# Designing a minibinder against ALG13

The target was the UDP-N-acetylglucosamine transferase subunit ALG13 from Bacteroidales.

Target sequence: MIFASLGTMNMAFTRMAKVLDEYASTINDRVIVQTGYTRYPYRYAKSFSFCTKNEMQEYIQRADFLILQGGWGAISEAMEQGKRIIVIPRHNKTEHIHDQFQLIRKLDSLECVLGVFDEKDLPQIMEKAKTFEFKQLKKGNAENLIRSKLNEWL

Starting binder sequence: MTLPELEARALELGRIAKSNGVTFDEVVEILRERIPKVQARLEREDLELAREHRRASARFLAFADSLDPSDPGAMRQLMAGFARAMAKFQKR

In silico complex, binder last:
């Protein structure tokens, strides 16, 4: 089973929804999408809007692969569970997601997630994820990430 | 960034810290490290803002010192307070 989450914030991510449904049409595995506020007429993936925290944790726990948008909340929970994490970050100019690309590029370089920076690459990244060794974010790298973000703002 | 935007981003940093075993006191030290760097920048750019930042930083550090690290909401309060204290002094 592949579990995907578009997040729960009131910001549509139709581009991810479309990519997920197209990917689901090409595989024999079950794709389940937590859509939040994004409306999309899924044809191949199963979808639901919201669930309880316990239900979310169960989806994350049962998944062989997670496809997440670039918010830290779901990513950190998935990392704590040792999951294979694929991330499709939102564009910062048009989708009002601040600097998701920068965070996700950093986590990708640290081998904590696999980032999908061009949506067309999702099938190739999912194939890579089957044998990829995902790492935990080390404390020192987390501290330096915090320092880096503070330096950008102040 | 607006204050609500900066606050949301600061709260995200607090969650990153908690998720990765960075303690409350370690986060306070990281925030403390930033203060003189902001002060030095402001002294080069705007002496009035530099004076305001010195006072705002002192109040923030006193606030941070008043928090109980064992409280479940302490990190959230720390980061929200930091965002409020520093919003005026962001880079352009």
């Amino acid at each position: 089973m592949i579990f995907a989450s578009l997040g729960t914030m009131n910001m549509a991510f139709t581009r991810m929804a479309k990519v997920l449904d197209e990917y689901a049409s090409t595989i024999n595995d079950r794709v389940i999408v937590q859509t939040g506020y994004t409306r999309y007429p899924y044809r191949y993936a199963k979808s639901f809007s919201f669930c309880t925290k316990n239900e979310m944790q169960e989806y994350i726990q049962r998944a062989d692969f997670l496809i997440l948008q670039g918010g830290w909340g779901a990513i950190s929970e998935a990392m704590e569970q040792g999951k294979r994490i694929i991330v499709i970050p939102r564009h910062n100019k048009t989708e009002h997601i601040h600097d998701q690309f920068q965070l996700i590029r950093k986590l990708d370089s640290l081998e904590c997630v696999l980032g999908v920076f061009d949506e067309k690459d999702l099938p190739q990244i999912m194939e890579k994820a089957k044998t990829f060794e995902f790492k935990q974010l080390k404390k020192g790298n987390a501290e330096n990430l915090i320092r880096s973000k503070l330096n950008e703002w102040l | 960034m607006t204050l609500p935007e900066l606050e949301a981003r600061a709260l995200e940093l607090g969650r990153i810290a908690k998720s990765n075993g960075v303690t409350f006191d370690e986060v306070v030290e990281i925030l403390r490290e930033r203060i003189p760097k902001v002060q030095a920048r402001l002294e080069r750019e705007d002496l009035e803002l530099a004076r305001e930042h010195r006072r705002a930083s002192a109040r923030f550090l006193a606030f941070a010192d008043s928090l109980d690290p064992s409280d479940p909401g302490a990190m959230r309060q720390l980061m929200a307070g930091f965002a409020r204290a520093m919003a005026k002094f962001q880079k352009r």

All structures and binding effects described here, however plausible, are predictions rather than measurements.

## Glu5 to Met and Arg9 to Gly

Changing Glu5 to Met and Arg9 to Gly in helix 1 rendered the binder stickier toward the target in the prediction. Arg9 had rested against target His98 and Trp153, but also lay near the positively charged target Lys149. Glycine only grazed Trp153, so relief from charge repulsion may have outweighed the lost packing. Position 5 made no lasting contact in either form, although its contribution could not be excluded. This design became the reference, the best so far and the basis for further changes.

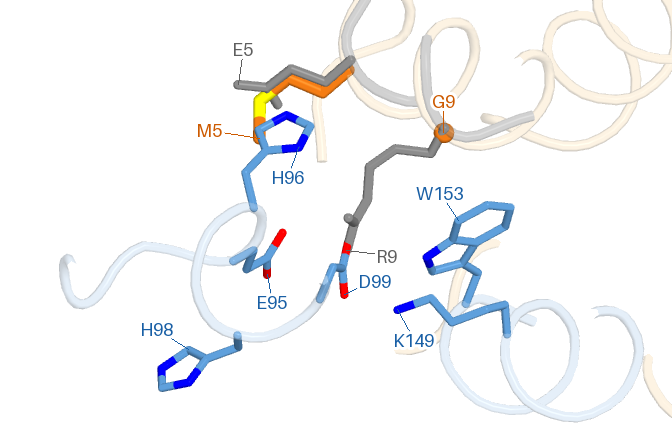
Arg9 to Gly and Glu5 to Met near target His96, His98, Lys149 and Trp153, with old side chains gray, new ones orange and target residues blue. Only one of the repeated predictions is pictured each time, with dashes for its possible hydrogen bonds; the text follows the consensus of the predictions, so the two can differ.

## Val22 to Ile and Arg34 to Lys

The variant carrying Val22 to Ile and Arg34 to Lys was predicted to engage the target more strongly than the reference did. In the loop after helix 1, valine had touched target Glu143, whereas the larger isoleucine also reached Lys139 and Ala142, perhaps filling that surface better. In helix 2, Lys34 kept arginine's hydrogen bond to target Asn151 and its packing against Leu150 and Leu154. Neither change was tested alone, and both were carried forward.

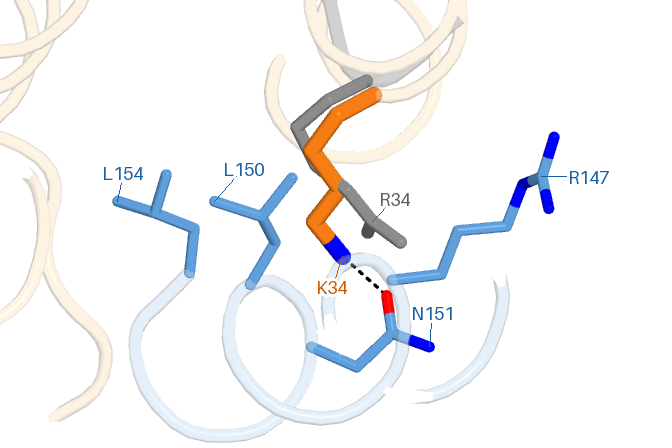
Arg34 to Lys beside target Arg147, Leu150, Asn151 and Leu154.

## Arg15 to Gln and Glu26 to Asn

Versus the reference, the design with Arg15 to Gln and Glu26 to Asn was predicted to bind worse. Glu26, in helix 2, had formed a salt bridge with target Lys139, which neutral asparagine could not replace. That loss may have outweighed both the relief of repulsion from target Glu143 and a new hydrogen bond from the backbone of Gln15 to target Trp72. Both changes were discarded.

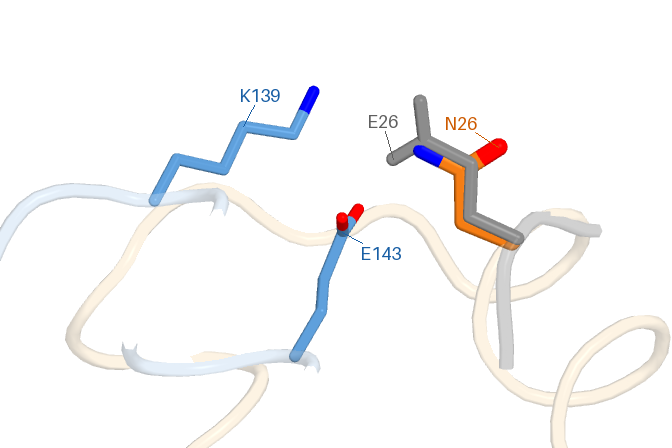
Glu26 to Asn beside target Lys139 and Glu143.

## Ala10 to Leu and Arg15 to Glu

Introducing Ala10 to Leu and Arg15 to Glu left the predicted affinity about the same. Leucine settled against target Trp153, which alanine had scarcely reached, while position 15 still only brushed target Trp72. Binder Asn20 gained contact with target Leu137, but binder Phe82 lost contact with target Leu150, so gains and losses may have cancelled. The reference was retained.

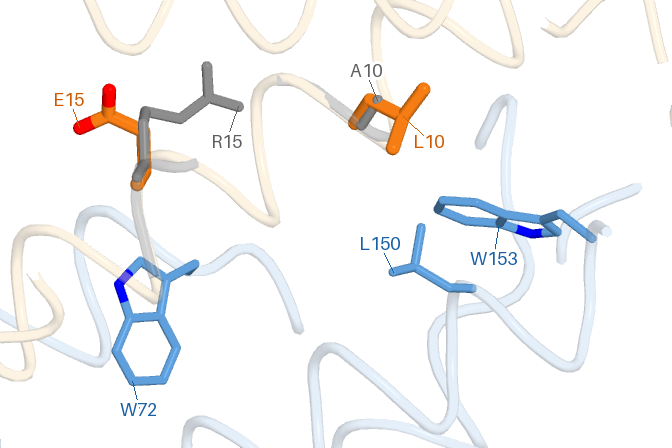
Ala10 to Leu and Arg15 to Glu with target Trp72, Leu150 and Trp153.

## Glu26 to Gly and Glu33 to Asp

With Glu26 to Gly and Glu33 to Asp, the design ranked below the reference in predicted binding. The shorter Asp33 preserved a salt bridge with target Arg147 but no longer lay against its side chain. Gly26 gave up the bridge to target Lys139 and, being flexible, may also have loosened helix 2. Neither change was kept.

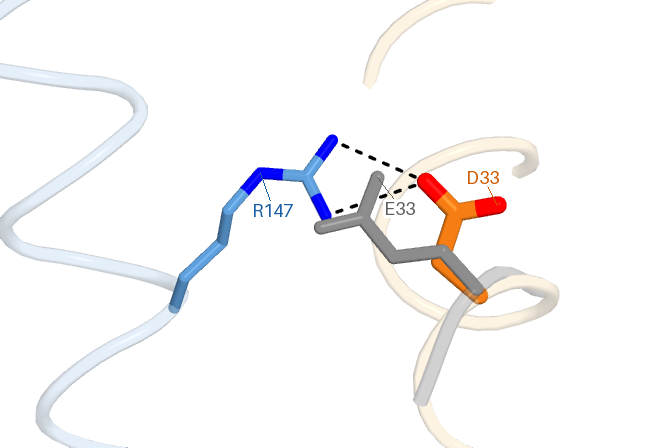
Glu33 to Asp beside target Arg147.

## Ala10 to Val and Ala17 to Val

Judged against the reference, Ala10 to Val with Ala17 to Val conferred diminished binding in the model. Val10 gained packing against target Trp153, while Val17, like alanine, hardly met target Ile146. Binder Glu12 lost its hydrogen bond to the target Trp72 backbone, and binder Phe82 lost contact with target Leu150. Valine suits helices less well than alanine and may have disturbed helix 1. Both alanines were retained.

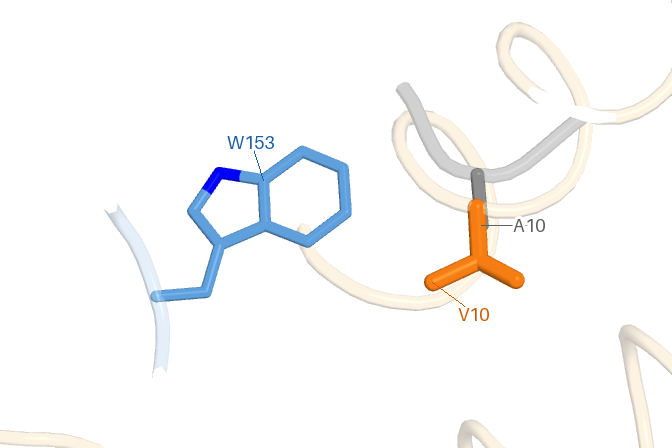
Ala10 to Val beside target Trp153.

## Ile16 to Met and Asn20 to Trp

In this design, Ile16 to Met and Asn20 to Trp rendered the binder far less sticky toward the target, as computed. Met16 kept isoleucine's contacts with target Trp72 and Ile146. Asn20 had touched target Ala142, whereas tryptophan also spread across Trp72, Ser76, Met79 and Leu137. Binder Ser19 lost its packing against Trp72, hinting at crowding, but the contacts did not readily explain so large a decline. The pair was rejected.

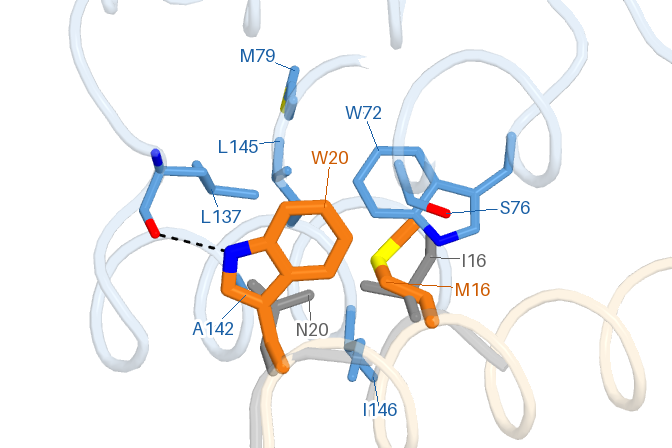
Asn20 to Trp and Ile16 to Met among target Trp72, Ser76, Met79, Leu137, Ala142 and Ile146.

## Gly9 to Trp and Arg15 to Ile

The variant with Gly9 to Trp and Arg15 to Ile was expected to engage the target less strongly than the reference did. Both original residues had made only glancing contact. Trp9 now covered target His98, Lys149, Glu152 and Trp153, and Ile15 leaned on target Trp72. These added contacts did not explain the decline, although a bulky ring might be poorly suited to such a charged patch. The reference stood.

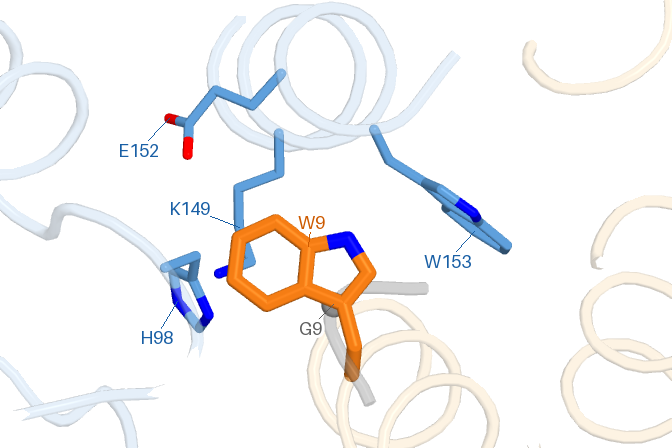
Gly9 to Trp beside target His98, Lys149, Glu152 and Trp153.

## Ile30 to Lys and Phe89 to Tyr

Versus the reference, the design with Ile30 to Lys and Phe89 to Tyr was predicted to bind about equally well. Ile30, in helix 2, had lain against target Glu143 and Arg147. Lysine formed a salt bridge with the first but brought positive charge near the second, plausibly offsetting the gain. Either ring at loop position 89 only skimmed target Leu154. Neither change was adopted.

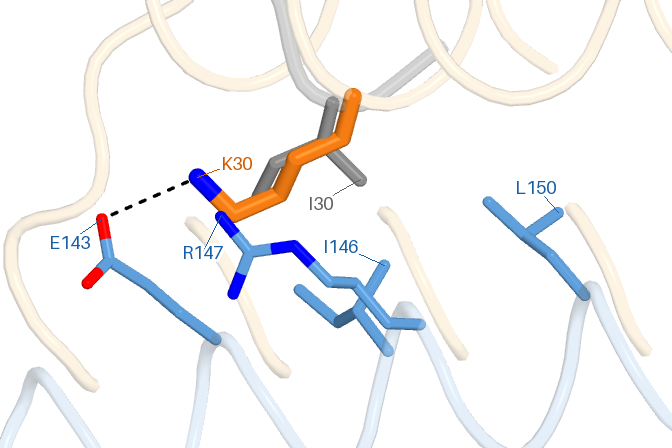
Ile30 to Lys among target Glu143, Ile146, Arg147 and Leu150.

## Leu13 to Ile and Arg15 to Glu

Introducing Leu13 to Ile and Arg15 to Glu raised the binder's predicted affinity. Ile13 kept leucine's contacts with target Ile146, Lys149, Leu150 and Trp153, and the backbone at position 15 gained a hydrogen bond to target Trp72. Binder Glu12 also acquired packing and a salt bridge with target Lys149, suggesting that helix 1 sat more favorably. Glu15 had brought no net gain alongside Leu10, but that different pairing did not isolate the effect of Ile13. Both changes entered the reference.

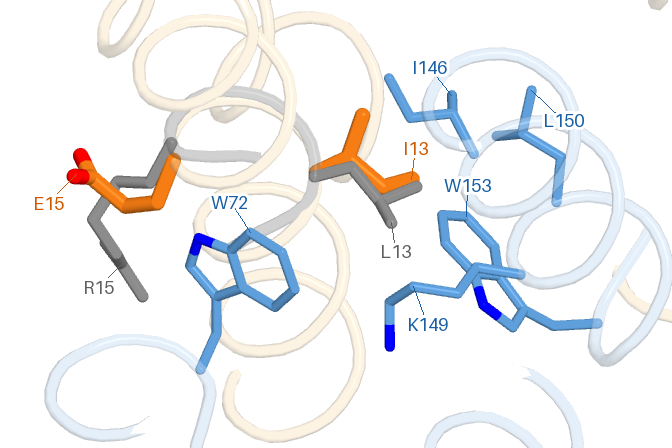
Leu13 to Ile and Arg15 to Glu with target Trp72, Ile146, Lys149, Leu150 and Trp153.

## Ser19 to Val and Lys91 to His

With Ser19 to Val and Lys91 to His, the design ranked far below the reference in computed binding. Ser19 had both touched and hydrogen-bonded to target Trp72, whereas valine, lacking a hydroxyl, met target Ser76 and Glu80 instead. In the binder's tail, His91 kept contact with target Trp153 and Leu154 but lost lysine's hydrogen bond to the Asn151 backbone. Binder Glu15 also lost its bond to Trp72, so weakened polar anchoring was a plausible cause. The changes were dropped.

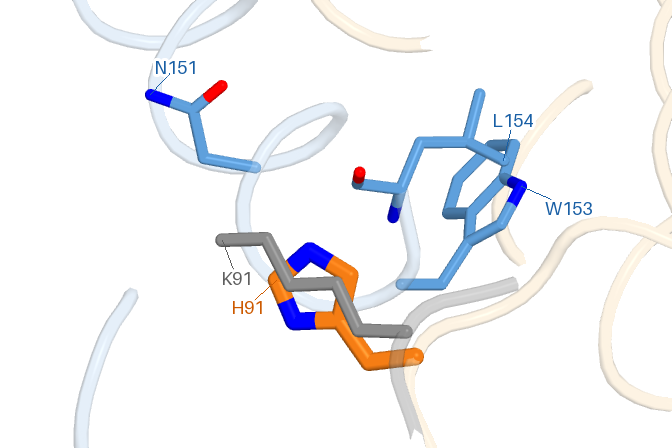
Lys91 to His beside target Asn151, Trp153 and Leu154.

## Glu12 to Asp and Leu31 to Tyr

Judged against the reference, Glu12 to Asp with Leu31 to Tyr conferred diminished predicted binding. Aspartate kept the negative charge but exchanged glutamate's contacts with target Trp72 and Lys149 for a hydrogen bond to His98, suggesting that reach mattered too. In helix 2, Tyr31 lost most of leucine's contact with target Leu150. Neither change was carried forward.

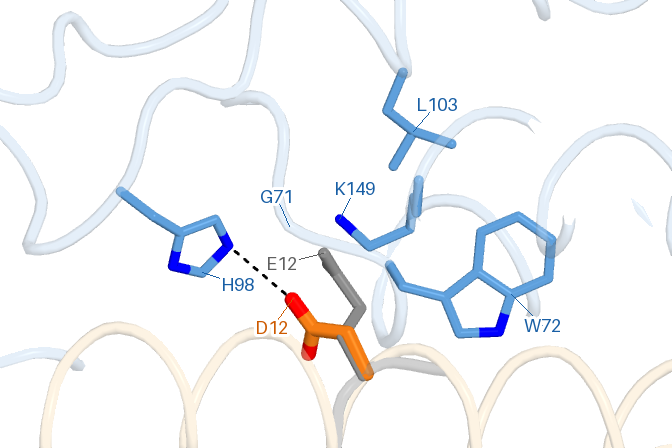
Glu12 to Asp near target Trp72, His98 and Lys149.

## Met1 to Gln and Glu12 to Lys

In the model, Met1 to Gln and Glu12 to Lys rendered the binder far less sticky toward the target. Gln1 gave up methionine's packing against target Trp153 and only brushed His98. Lys12 found no stable partner, losing both the hydrogen bond to the target Trp72 backbone and the salt bridge with target Lys149, which would now tend to repel it. The reference was unchanged.

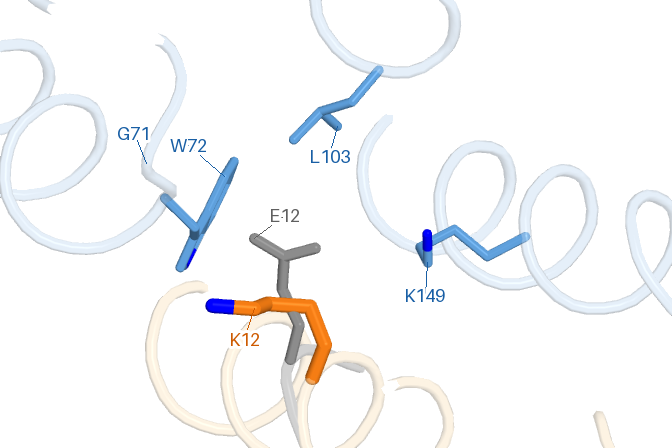
Glu12 to Lys near target Gly71, Trp72, Leu103 and Lys149.

## Glu26 to Asn and Ile30 to Gln

The variant with Glu26 to Asn and Ile30 to Gln was predicted to engage the target less strongly than the reference did. Asn26 again forfeited the salt bridge with target Lys139, and polar Gln30 made only faint contacts where isoleucine had rested on target Glu143 and Arg147. Helix 2 thus appeared to lose support on successive turns, and both changes were set aside.

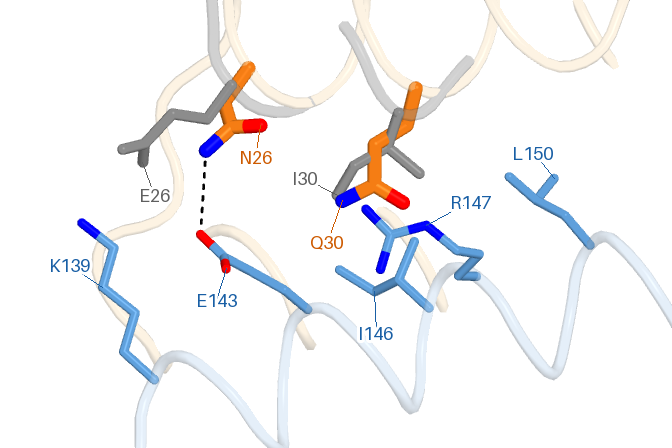
Ile30 to Gln and Glu26 to Asn near target Lys139, Glu143 and Arg147.

## Glu12 to Arg and Glu26 to Ala

Versus the reference, the design with Glu12 to Arg and Glu26 to Ala was computed to bind far worse. Arg12 reached target Leu103 but lost the Trp72 contacts and placed positive charge beside Lys149. Ala26 had no steady partner in place of target Lys139. Removing both salt bridges together probably contributed to the size of the decline. Both glutamates were retained.

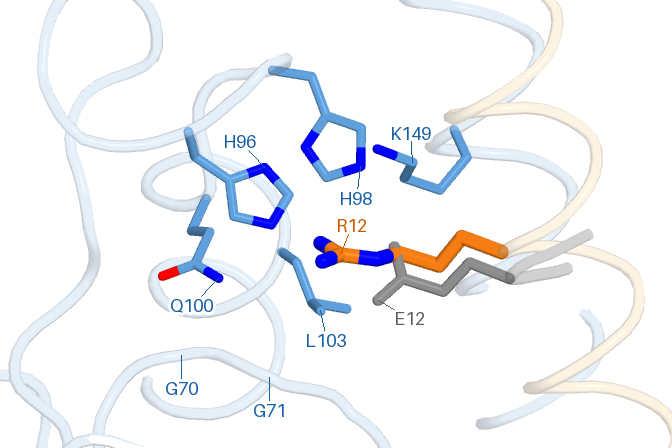
Glu12 to Arg near target His98, Leu103 and Lys149.

## Ala10 to Glu and Gln90 to Ile

Introducing Ala10 to Glu and Gln90 to Ile lowered the predicted affinity. Glu10 lost alanine's faint contact with target Trp153, while position 90, in the tail, remained at the fringe of target Trp153 and Leu154. Binder Ser19 gained a hydrogen bond to target Ser76. These differences offered no clear explanation, and the changes were not kept.

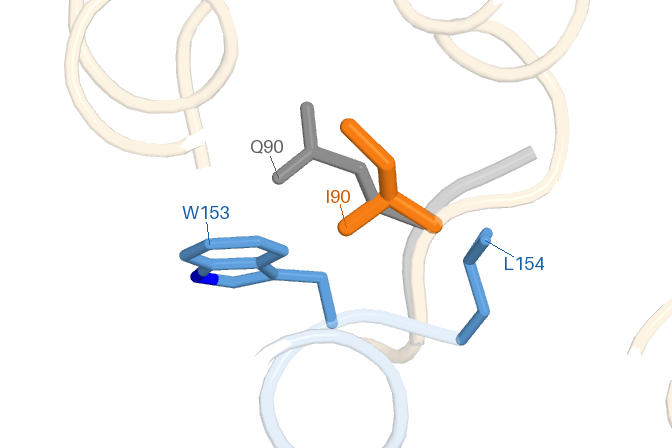
Gln90 to Ile beside target Trp153 and Leu154.

## Ile16 to Met and Lys91 to Ala

With Ile16 to Met and Lys91 to Ala, the design was expected to rank below the reference as a binder. Met16 added target Leu145 to the existing contacts with Trp72 and Ile146, but binder Glu15 lost its bond to Trp72. Ala91 preserved the backbone pairing with target Trp153, yet lost lysine's packing on that residue and its hydrogen bond to target Asn151. As with histidine, losing this bond may have mattered. The reference was retained.

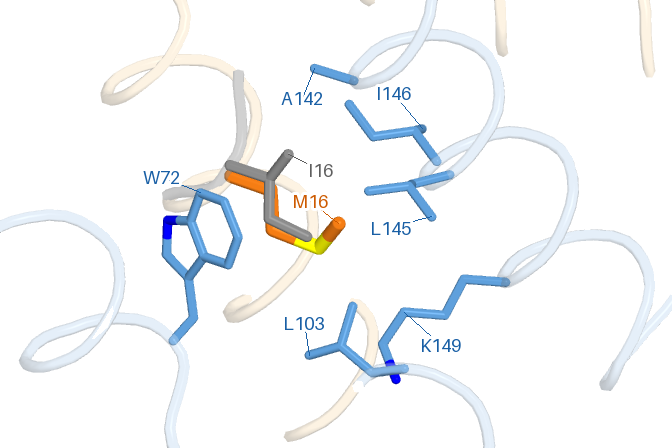
Ile16 to Met among target Trp72, Leu145 and Ile146.

## Glu15 to Tyr and Val38 to Trp

Judged against the reference, Glu15 to Tyr with Val38 to Trp conferred diminished binding in the prediction. Tyr15 lacked the backbone hydrogen bond to target Trp72. In helix 2, Trp38 added target Leu150 to valine's contact with Leu154, but binder Lys34 shifted from target Leu154 to Arg147, possibly displaced by the large ring. Neither change was adopted.

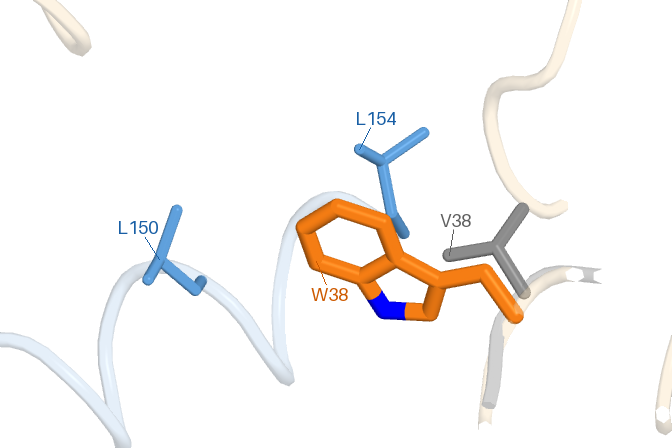
Val38 to Trp beside target Leu150 and Leu154.

## The final design and what the target favors

The best design combined Glu5 to Met, Arg9 to Gly, Leu13 to Ile, Arg15 to Glu, Val22 to Ile and Arg34 to Lys. It was predicted to bind far better than the starting binder, with a confidently modelled interface.

Final binder sequence: MTLPMLEAGALEIGEIAKSNGITFDEVVEILREKIPKVQARLEREDLELAREHRRASARFLAFADSLDPSDPGAMRQLMAGFARAMAKFQKR

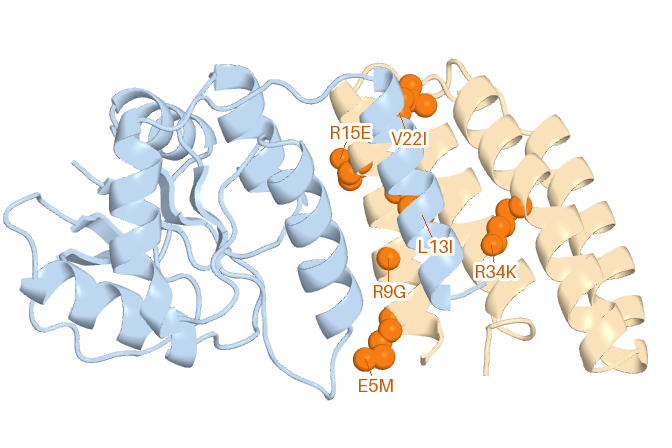
The whole final complex, with the target pale blue, the binder pale orange and side chains that differ from the start as orange spheres.

Because changes came in pairs, preferences at single positions remained inferences. The predictions favored a nonpolar core, with binder Ile13 against target Ile146, Leu150 and Trp153, and binder Ile16 against target Trp72 and Ile146. Binder Met1, Leu6, Leu31, Val38, Phe82 and Met86 surrounded the target's Leu150, Trp153 and Leu154, while binder Ile22 and Ile30 covered the surface around target Glu143.

Around this core, the predictions favored glutamates at binder positions 12, 26 and 33, facing target Lys149, Lys139 and Arg147, respectively. They also favored keeping the hydrogen bonds from binder Ser19 and the Glu15 backbone to target Trp72, and from binder Lys34 and Lys91 to target Asn151. They disfavored designs that shortened Glu12 or reversed its charge, neutralized Glu26, replaced Lys91, or placed tryptophan at binder position 9, 20 or 38. Overall, predicted binding was best with matched charges, preserved hydrogen bonds and moderately sized side chains, even where bulkier ones touched more of the target.